Interviewer: The target is a thioredoxin-like fold domain-containing protein from Deferribacterales: MVHIEVFYNGNVDRETPDIVENIKYKFGKNVNVKLYDTNETAIPEKYGIINPPVVVIDGKKVIKLSGKDSLEEIVTKAIF

The starting antibody Fv, numbered sequentially along its heavy chain (HC) and light chain (LC), is: VH: EVQLVQSGAEVKKPGESLKISCKGSGYTLTGYLIGWVRQMPGKGLEWMGIILAAIDETRYSPSFQGQVTISADKSITTAYLQWSSLKASDTAMYYCARFTYDEDDEYELLWGQGTLVTVSS VL: DIVMTQTPLSSPVTLGQPASISCRSSQSLLYYKDTHALSWLQQRPGQPPRLLIYEAKNRASGVPDRFSGSGAGTDFTLKISRVEAEDVGVYYCMQNLQTPYTFGGGTKVEIK

In silico complex, binder last:
């Protein structure tokens, strides 16, 4: 089971929550996804200084979520 | 109880094609990972590749990339292993395996009964 | 690719005595928190493999408590506290941290 934390800025980003829901639906039990709004929950310092949206895989691999690197591609790579 | 049932033993000649199957008996199709494992006579286990049928994504072990095709049909909960041209060195037992986590996050790894493939001239 | 090295190749054991099987990986199998992507499988003669231990130390359902797994990082051990006749077979470690998944070479447990 891949553990995924997604951090987004809820003041300006209305897309990331829907993307996360689609990932939960598509991958089912293969993933555990937690979504955090950075206005309510700070990105832990151990993940470094990076601007949301950010994906953290298994508590250690930090990836900036961008238009070319879709969350589905990141999750698929992490499952494998 | 969920079971994996594989297609029956095969006796083939070099150069022939073959497609063997692994059918799951369960009502839930929640994106299982299904892998194929080769065991040559008297030898250990080797991963050939795996498929996540929910998104039709496969990964092959390097020595099997381009040598076999792994596929799935979600509508009948069946995975396939296919050769376009068999070799005598493909003589082996082939197992399918299914990976998942249950509601209690307990890891489940189920095995098919095996399909013996014999390739000889 | 992650190489899995298993020792010994063969483990002849007197009934009722312990057996210990070692598995080493070419890189850490640490996956999430203290969890390692390492499984132990049993293959009895003429049968498909069977899951014994997952995540290095968790017994699968229906596995007797005489089987235990331990280890961390790159070094893992399967122990059978008292070997029974039904424990004869080949034991494999397997990593599922990343593809390609890989097996150890196997350890044959037999009664002497």
């Amino acid at each position: 089971m891949v553990h995924i934390e997604v951090f987004y800025n809820g003041n300006v980003d209305r897309e990331t929550p829907d993307i996360v829901e689609n990932i939960k639906y598509k991958f089912g039990k293969n993933v555990n996804v937690k979504l955090y709004d950075t206005n309510e929950t700070a990105i832990p310092e151990k993940y470094g200084i990076i601007n949301p949206p950010v994906v953290v895989i298994d508590g250690k691999k930090v990836i900036k979520l961008s238009g070319k690197d879709s969350l589905e591609e990141i999750v698929t790579k992490a499952i494998f | 109880e969920v079971q994996l049932v594989q297609s029956g033993a095969e006796v083939k000649k070099p150069g022939e094609s073959l497609k063997i199957s692994c059918k799951g008996s369960g009502y839930t199709l929640t994106g299982y990972l299904i892998g194929w494992v080769r065991q040559m006579p008297g030898k250990g286990l080797e991963w050939m590749g795996i498929i996540l049928a929910a998104i039709d994504e496969t990964r092959y072990s390097p020595s099997f990339q381009g040598q076999v095709t792994i596929s799935a049909d979600k509508s009948i909960t069946t995975a396939y292993l296919q050769w376009s041209s068999l070799k005598a060195s493909d003589t082996a037992m082939y197992y399918c395996a299914r990976f998942t986590y249950d509601e209690d996050d307990e890891y489940e790894l189920l095995w098919g009964q095996g399909t013996l493939v014999t390739v000889s001239s | 690719d992650i190489v899995m090295t298993q020792t010994p190749l063969s483990s002849p054991v007197t009934l009722g005595q312990p057996a210990s099987i070692s598995c080493r990986s070419s890189q850490s199998l640490l996956y999430y928190k203290d969890t390692h992507a390492l499984s132990w499988l049993q293959q009895r003669p003429g049968q498909p493999p069977r899951l014994l231990i997952y995540e290095a130390k968790n017994r699968a359902s229906g596995v007797p408590d005489r089987f235990s797994g331990s280890g961390a990082g790159t070094d893992f051990t399967l122990k059978i506290s008292r070997v029974e006749a039904e424990d004869v077979g080949v034991y494999y470690c397997m990593q599922n941290l990343q593809t390609p998944y890989t097996f150890g070479g196997g350890t044959k447990v037999e009664i002497k």

Designer: Every structure and binding outcome here is computed, not measured.

Interviewer: Is LC Y32->K tolerated without loss of affinity?

Designer: No, predicted affinity falls. The CDR-L1 tyrosine lies against target H3 and D58, whereas lysine only grazes H3, and neighbouring LC Y31 loses its hydrogen bond to the target V2 backbone. The broad ring probably supplies packing that a flexible chain cannot.

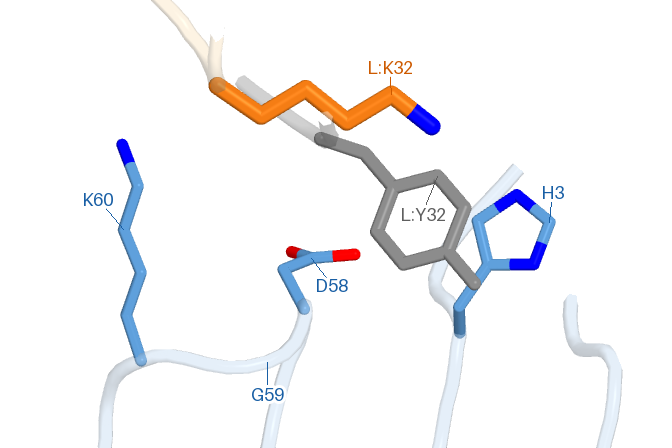
LC Y32->K near target H3, D58, G59 and K60, with the old side chain gray, the new one orange and target residues blue. Dashes in these pictures mark polar contacts in a single prediction; some don't hold up in repeat predictions, and the text doesn't count them.

Interviewer: Does HC E57->V reduce affinity?

Designer: No, predicted affinity holds about level, so the start remains the incumbent. Either side chain at this CDR-H2 position rests on target T76 and F80, suggesting that the charge matters little.

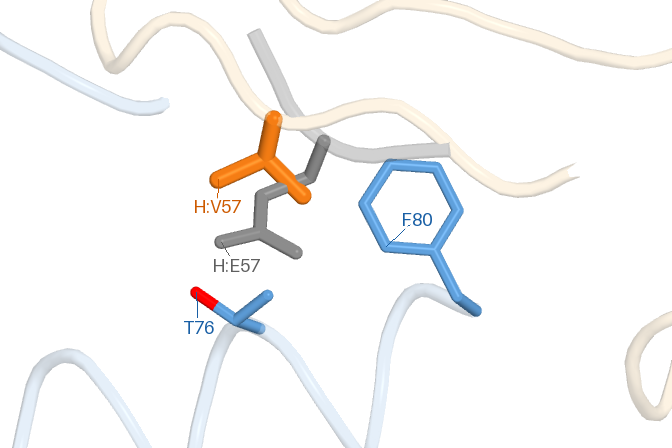
HC E57->V beside target T76 and F80.

Interviewer: Would skipping LC T99->V mean missing a better binder?

Designer: No, it is predicted to bind about the same, and threonine stays. In CDR-L3, it contacts the target's last residue, F80, and hydrogen-bonds to its backbone. The similarly shaped valine keeps only the packing, so fit may matter more than those bonds.

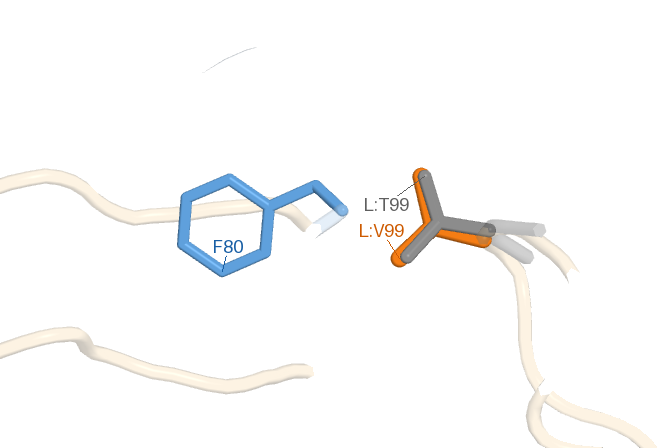
LC T99->V beside target F80.

Interviewer: Does HC D105->I hold the target more firmly than the incumbent does?

Designer: No, less firmly in the prediction. The CDR-H3 aspartate touches target M1, but the isoleucine design cannot be placed reliably, so its contacts offer no explanation.

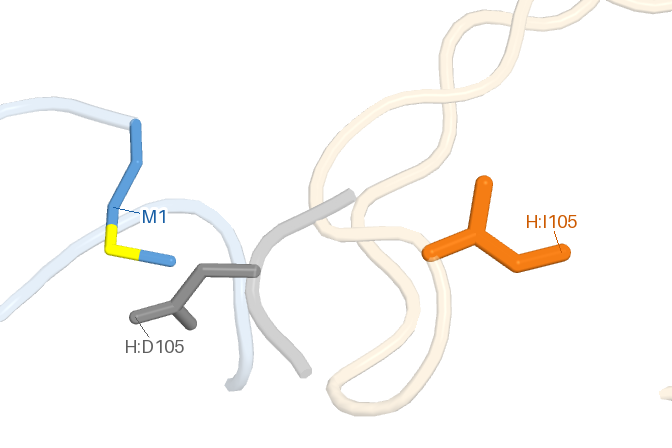
HC D105->I near target M1, with the variant overlaid on the earlier design's pose.

Interviewer: After HC I55->V, does the binder attach better?

Designer: Yes, it is predicted to attach better, and it becomes the incumbent. This CDR-H2 residue meets the target's helices at K26, F27 and T76. Valine keeps those contacts and adds target E72, while HC L52 gains target F80 and LC T99 loses a hydrogen bond to it. The shorter side chain may let the loop settle closer.

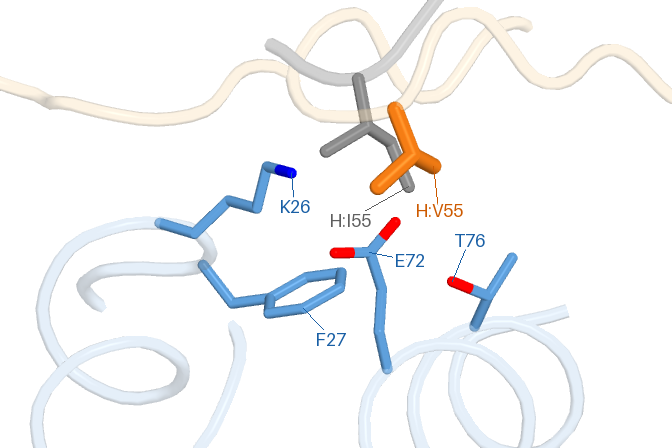
HC I55->V among target K26, F27, E72 and T76.

Interviewer: Verdict on HC Y32->W/HC L52->V?

Designer: Detrimental to predicted binding. In CDR-H1, tryptophan only brushes target N30, as tyrosine does. In CDR-H2, valine retains leucine's contacts with target F27, I79 and F80. HC G31 even gains a backbone hydrogen bond with target K26. The contacts don't explain the decline, and neither substitution can be blamed alone.

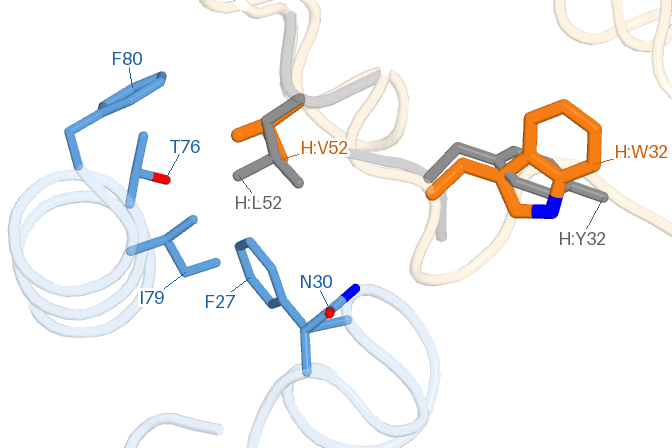
HC Y32->W/HC L52->V with target F27, N30, T76, I79 and F80.

Interviewer: Can the binder take HC I50->F without losing affinity?

Designer: No, computed affinity drops. Isoleucine in CDR-H2 sits against target F80, while phenylalanine hardly meets it, and HC L33 loses contact with target I79. The larger, rigid ring probably fits this hydrophobic patch poorly.

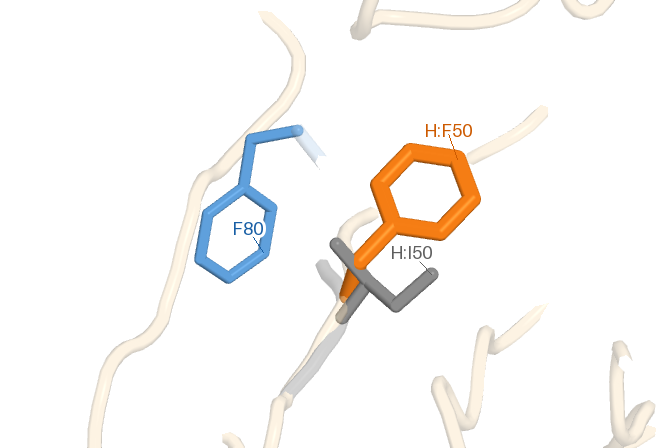
HC I50->F beside target F80.

Interviewer: Does LC Y31->K lower affinity?

Designer: No, it raises predicted affinity and is carried forward. The CDR-L1 tyrosine leans on target D58, hydrogen-bonds to the target M1 backbone, and uses its own backbone to bond with target K60. Lysine exchanges these for a salt bridge with D58, and that charge pairing plausibly accounts for the gain.

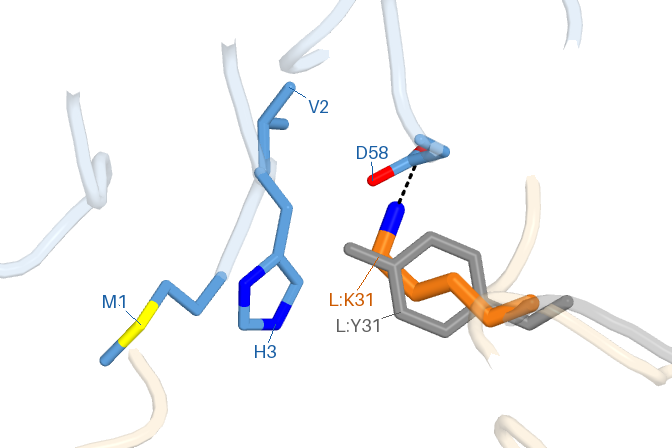
LC Y31->K with target M1, V2, H3 and D58.

Interviewer: Would leaving HC A53->P off the panel mean missing a better binder?

Designer: Yes, it is predicted to bind better and becomes the incumbent. Neither residue makes lasting contact with the target, and the HC G31 backbone loses its hydrogen bond to target N30, so contacts don't explain the gain. Proline restricts backbone motion and might steady CDR-H2.

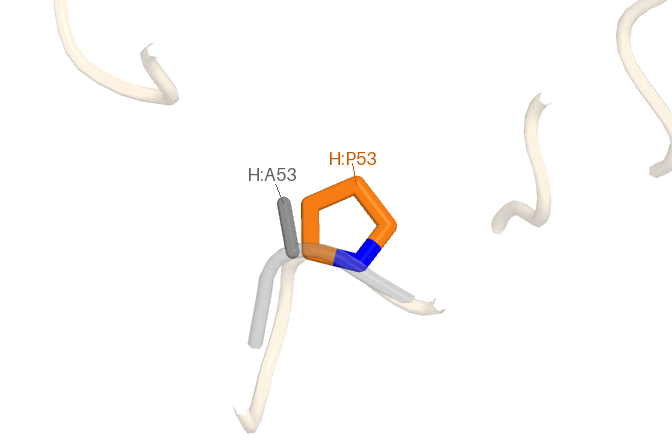
HC A53->P, with no target residue near enough to draw.

Interviewer: Does HC Y101->G leave the target bound more firmly?

Designer: No, the modelled hold is weaker. This CDR-H3 tyrosine lies against target M1 and K29 and hydrogen-bonds to the M1 backbone. Glycine offers only a bond between backbones. HC D105 also loses target M1, and LC K31 loses its salt bridge, so the ring may support the surrounding interface.

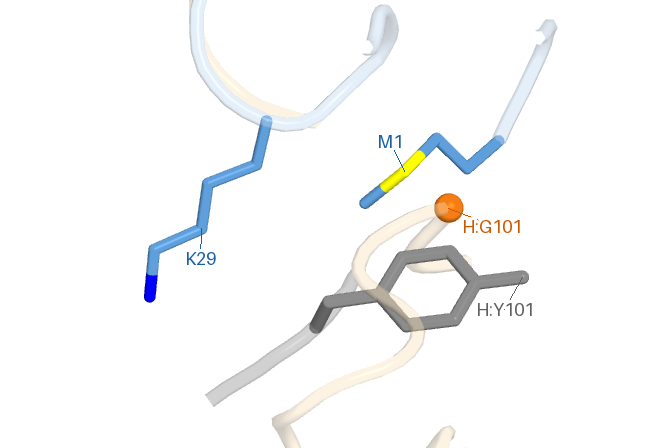
HC Y101->G near target M1 and K29, with the old binder overlaid on the new pose.

Interviewer: With LC K57->T, does the binder attach better than before?

Designer: No, predicted attachment is about as before, and lysine stays. Neither side chain at this CDR-L2 position consistently reaches the target, which fits the lack of effect.

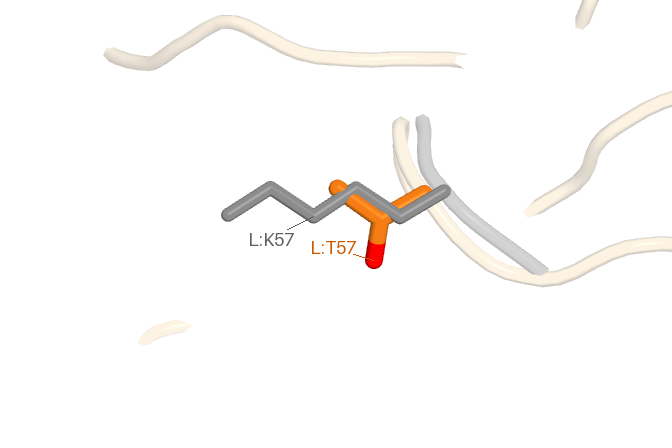
LC K57->T, with no target residue close enough to show.

Interviewer: Verdict on LC Y32->K in the current incumbent?

Designer: Strongly detrimental to predicted binding. Lysine keeps tyrosine's contact with target H3 but gives up target D58, and the salt bridge from LC K31 disappears. HC G31 regains its bond to target N30 without rescuing the design. In both backgrounds, replacing this ring also disturbs LC position 31, suggesting that it helps seat the loop.

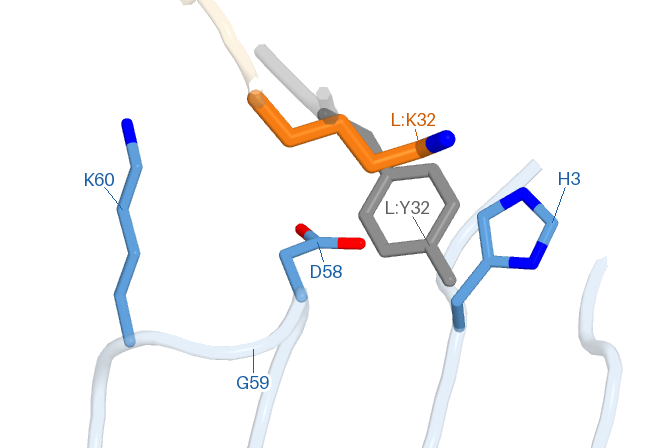
LC Y32->K with target H3, D58, G59 and K60.

Interviewer: Is HC F99->E/LC A60->S tolerated without loss of affinity?

Designer: Yes, predicted affinity even improves, and both substitutions join the incumbent. They lie in CDR-H3 and CDR-L2 respectively, and neither position steadily touches the target before or after. Contacts leave the gain unexplained, and the credit belongs to the pair.

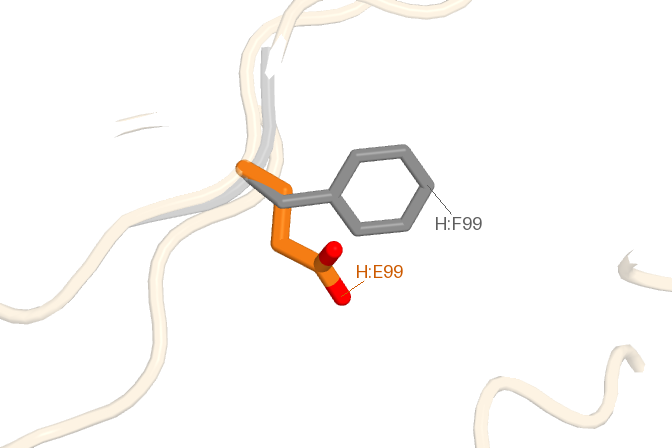
HC F99->E, with no target residue within drawing range.

Interviewer: Does HC L52->F reduce affinity?

Designer: Yes, predicted affinity falls sharply. Leucine in CDR-H2 nestles against target F27, I79 and F80, while the phenylalanine design has no dependable bound structure. Crowding by the ring is plausible, though there are no new contacts to confirm it.

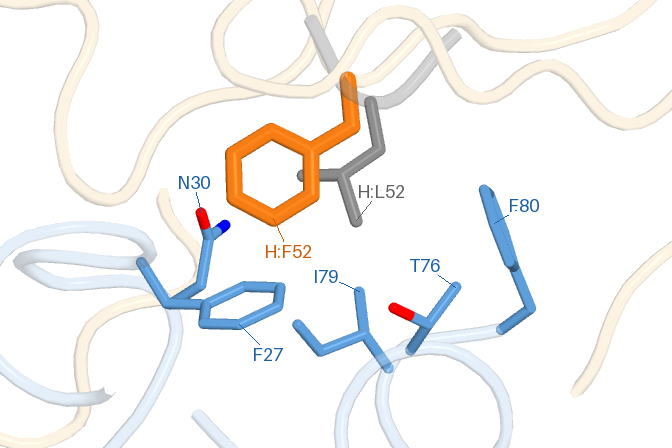
HC L52->F near target F27, N30, T76, I79 and F80, with the variant overlaid on the earlier design's pose.

Interviewer: Would passing over LC T99->M mean missing a better binder?

Designer: No, predicted binding declines. Methionine in CDR-L3 still touches target F80 but loses threonine's hydrogen bonds. Valine loses them too without a penalty, albeit in the starting design, so methionine's longer, unbranched shape is the likelier cause.

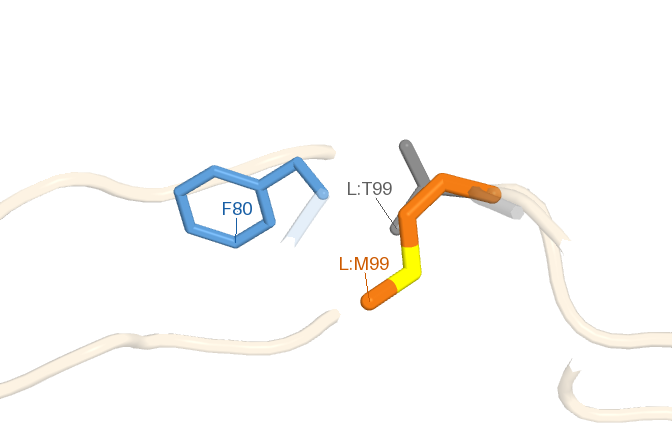
LC T99->M beside target F80.

Interviewer: Does HC A54->Q/LC K31->N hold the target more firmly than the incumbent does?

Designer: No, far less firmly in the prediction. Glutamine in CDR-H2 makes fuller contact with target K26 than alanine does, and LC Y32 picks up target K60. However, asparagine in CDR-L1 loses lysine's packing and salt bridge with target D58, along with its backbone bond to K60. That loss is the likelier cause, although this design doesn't separate the substitutions.

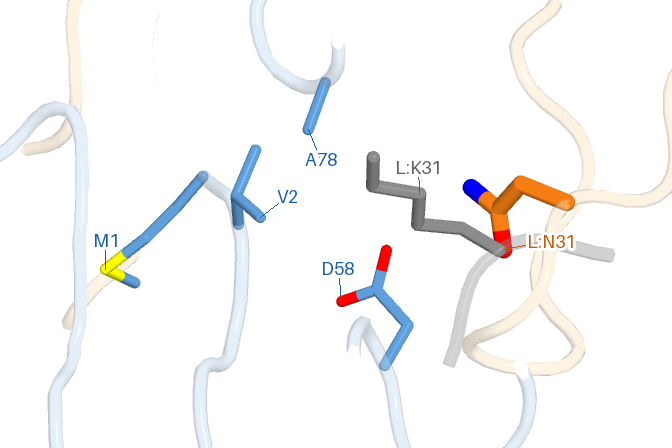
LC K31->N with target M1, V2, D58 and A78.

Interviewer: Which design ranks best overall?

Designer: The one carrying HC A53->P/HC I55->V/HC F99->E/LC Y31->K/LC A60->S. It is predicted to bind far better than the start, with a confidently modelled interface. Its sequence is: VH: EVQLVQSGAEVKKPGESLKISCKGSGYTLTGYLIGWVRQMPGKGLEWMGIILPAVDETRYSPSFQGQVTISADKSITTAYLQWSSLKASDTAMYYCARETYDEDDEYELLWGQGTLVTVSS VL: DIVMTQTPLSSPVTLGQPASISCRSSQSLLKYKDTHALSWLQQRPGQPPRLLIYEAKNRSSGVPDRFSGSGAGTDFTLKISRVEAEDVGVYYCMQNLQTPYTFGGGTKVEIK

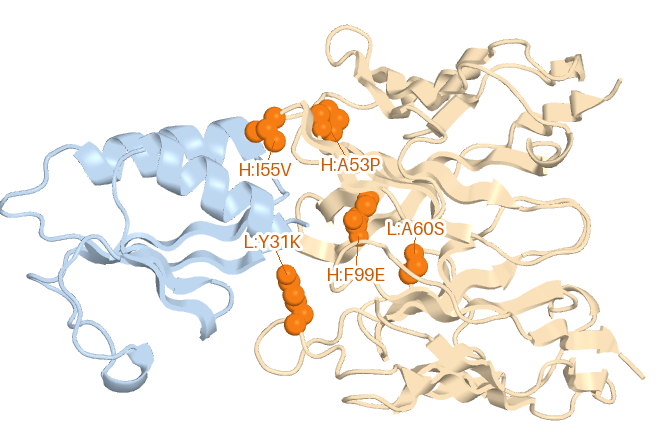
The whole final complex, with the target pale blue, the binder pale orange and side chains that differ from the start as orange spheres.

Interviewer: What does this target want from a binder?

Designer: The predictions favor modestly sized aliphatic side chains around target F27, I79 and F80, supplied by HC L33, I50, L52 and V55. HC E57, HC R59 and LC T99 also surround F80. A small branched residue suits LC 99, and HC 57 accepts valine.

Elsewhere, they favor a positive charge at LC 31 facing target D58, tyrosine at LC 32 against target H3 and D58, and tyrosine at HC 101 over target M1 and K29. HC D105 forms a salt bridge with that K29 in the final model. Away from direct contact, they prefer HC P53 and the pair HC E99 and LC S60.

They argue against phenylalanine at HC 50 or 52, methionine at LC 99, isoleucine at HC 105, removing the rings at LC 32 or HC 101, and changes that break the salt bridge to target D58.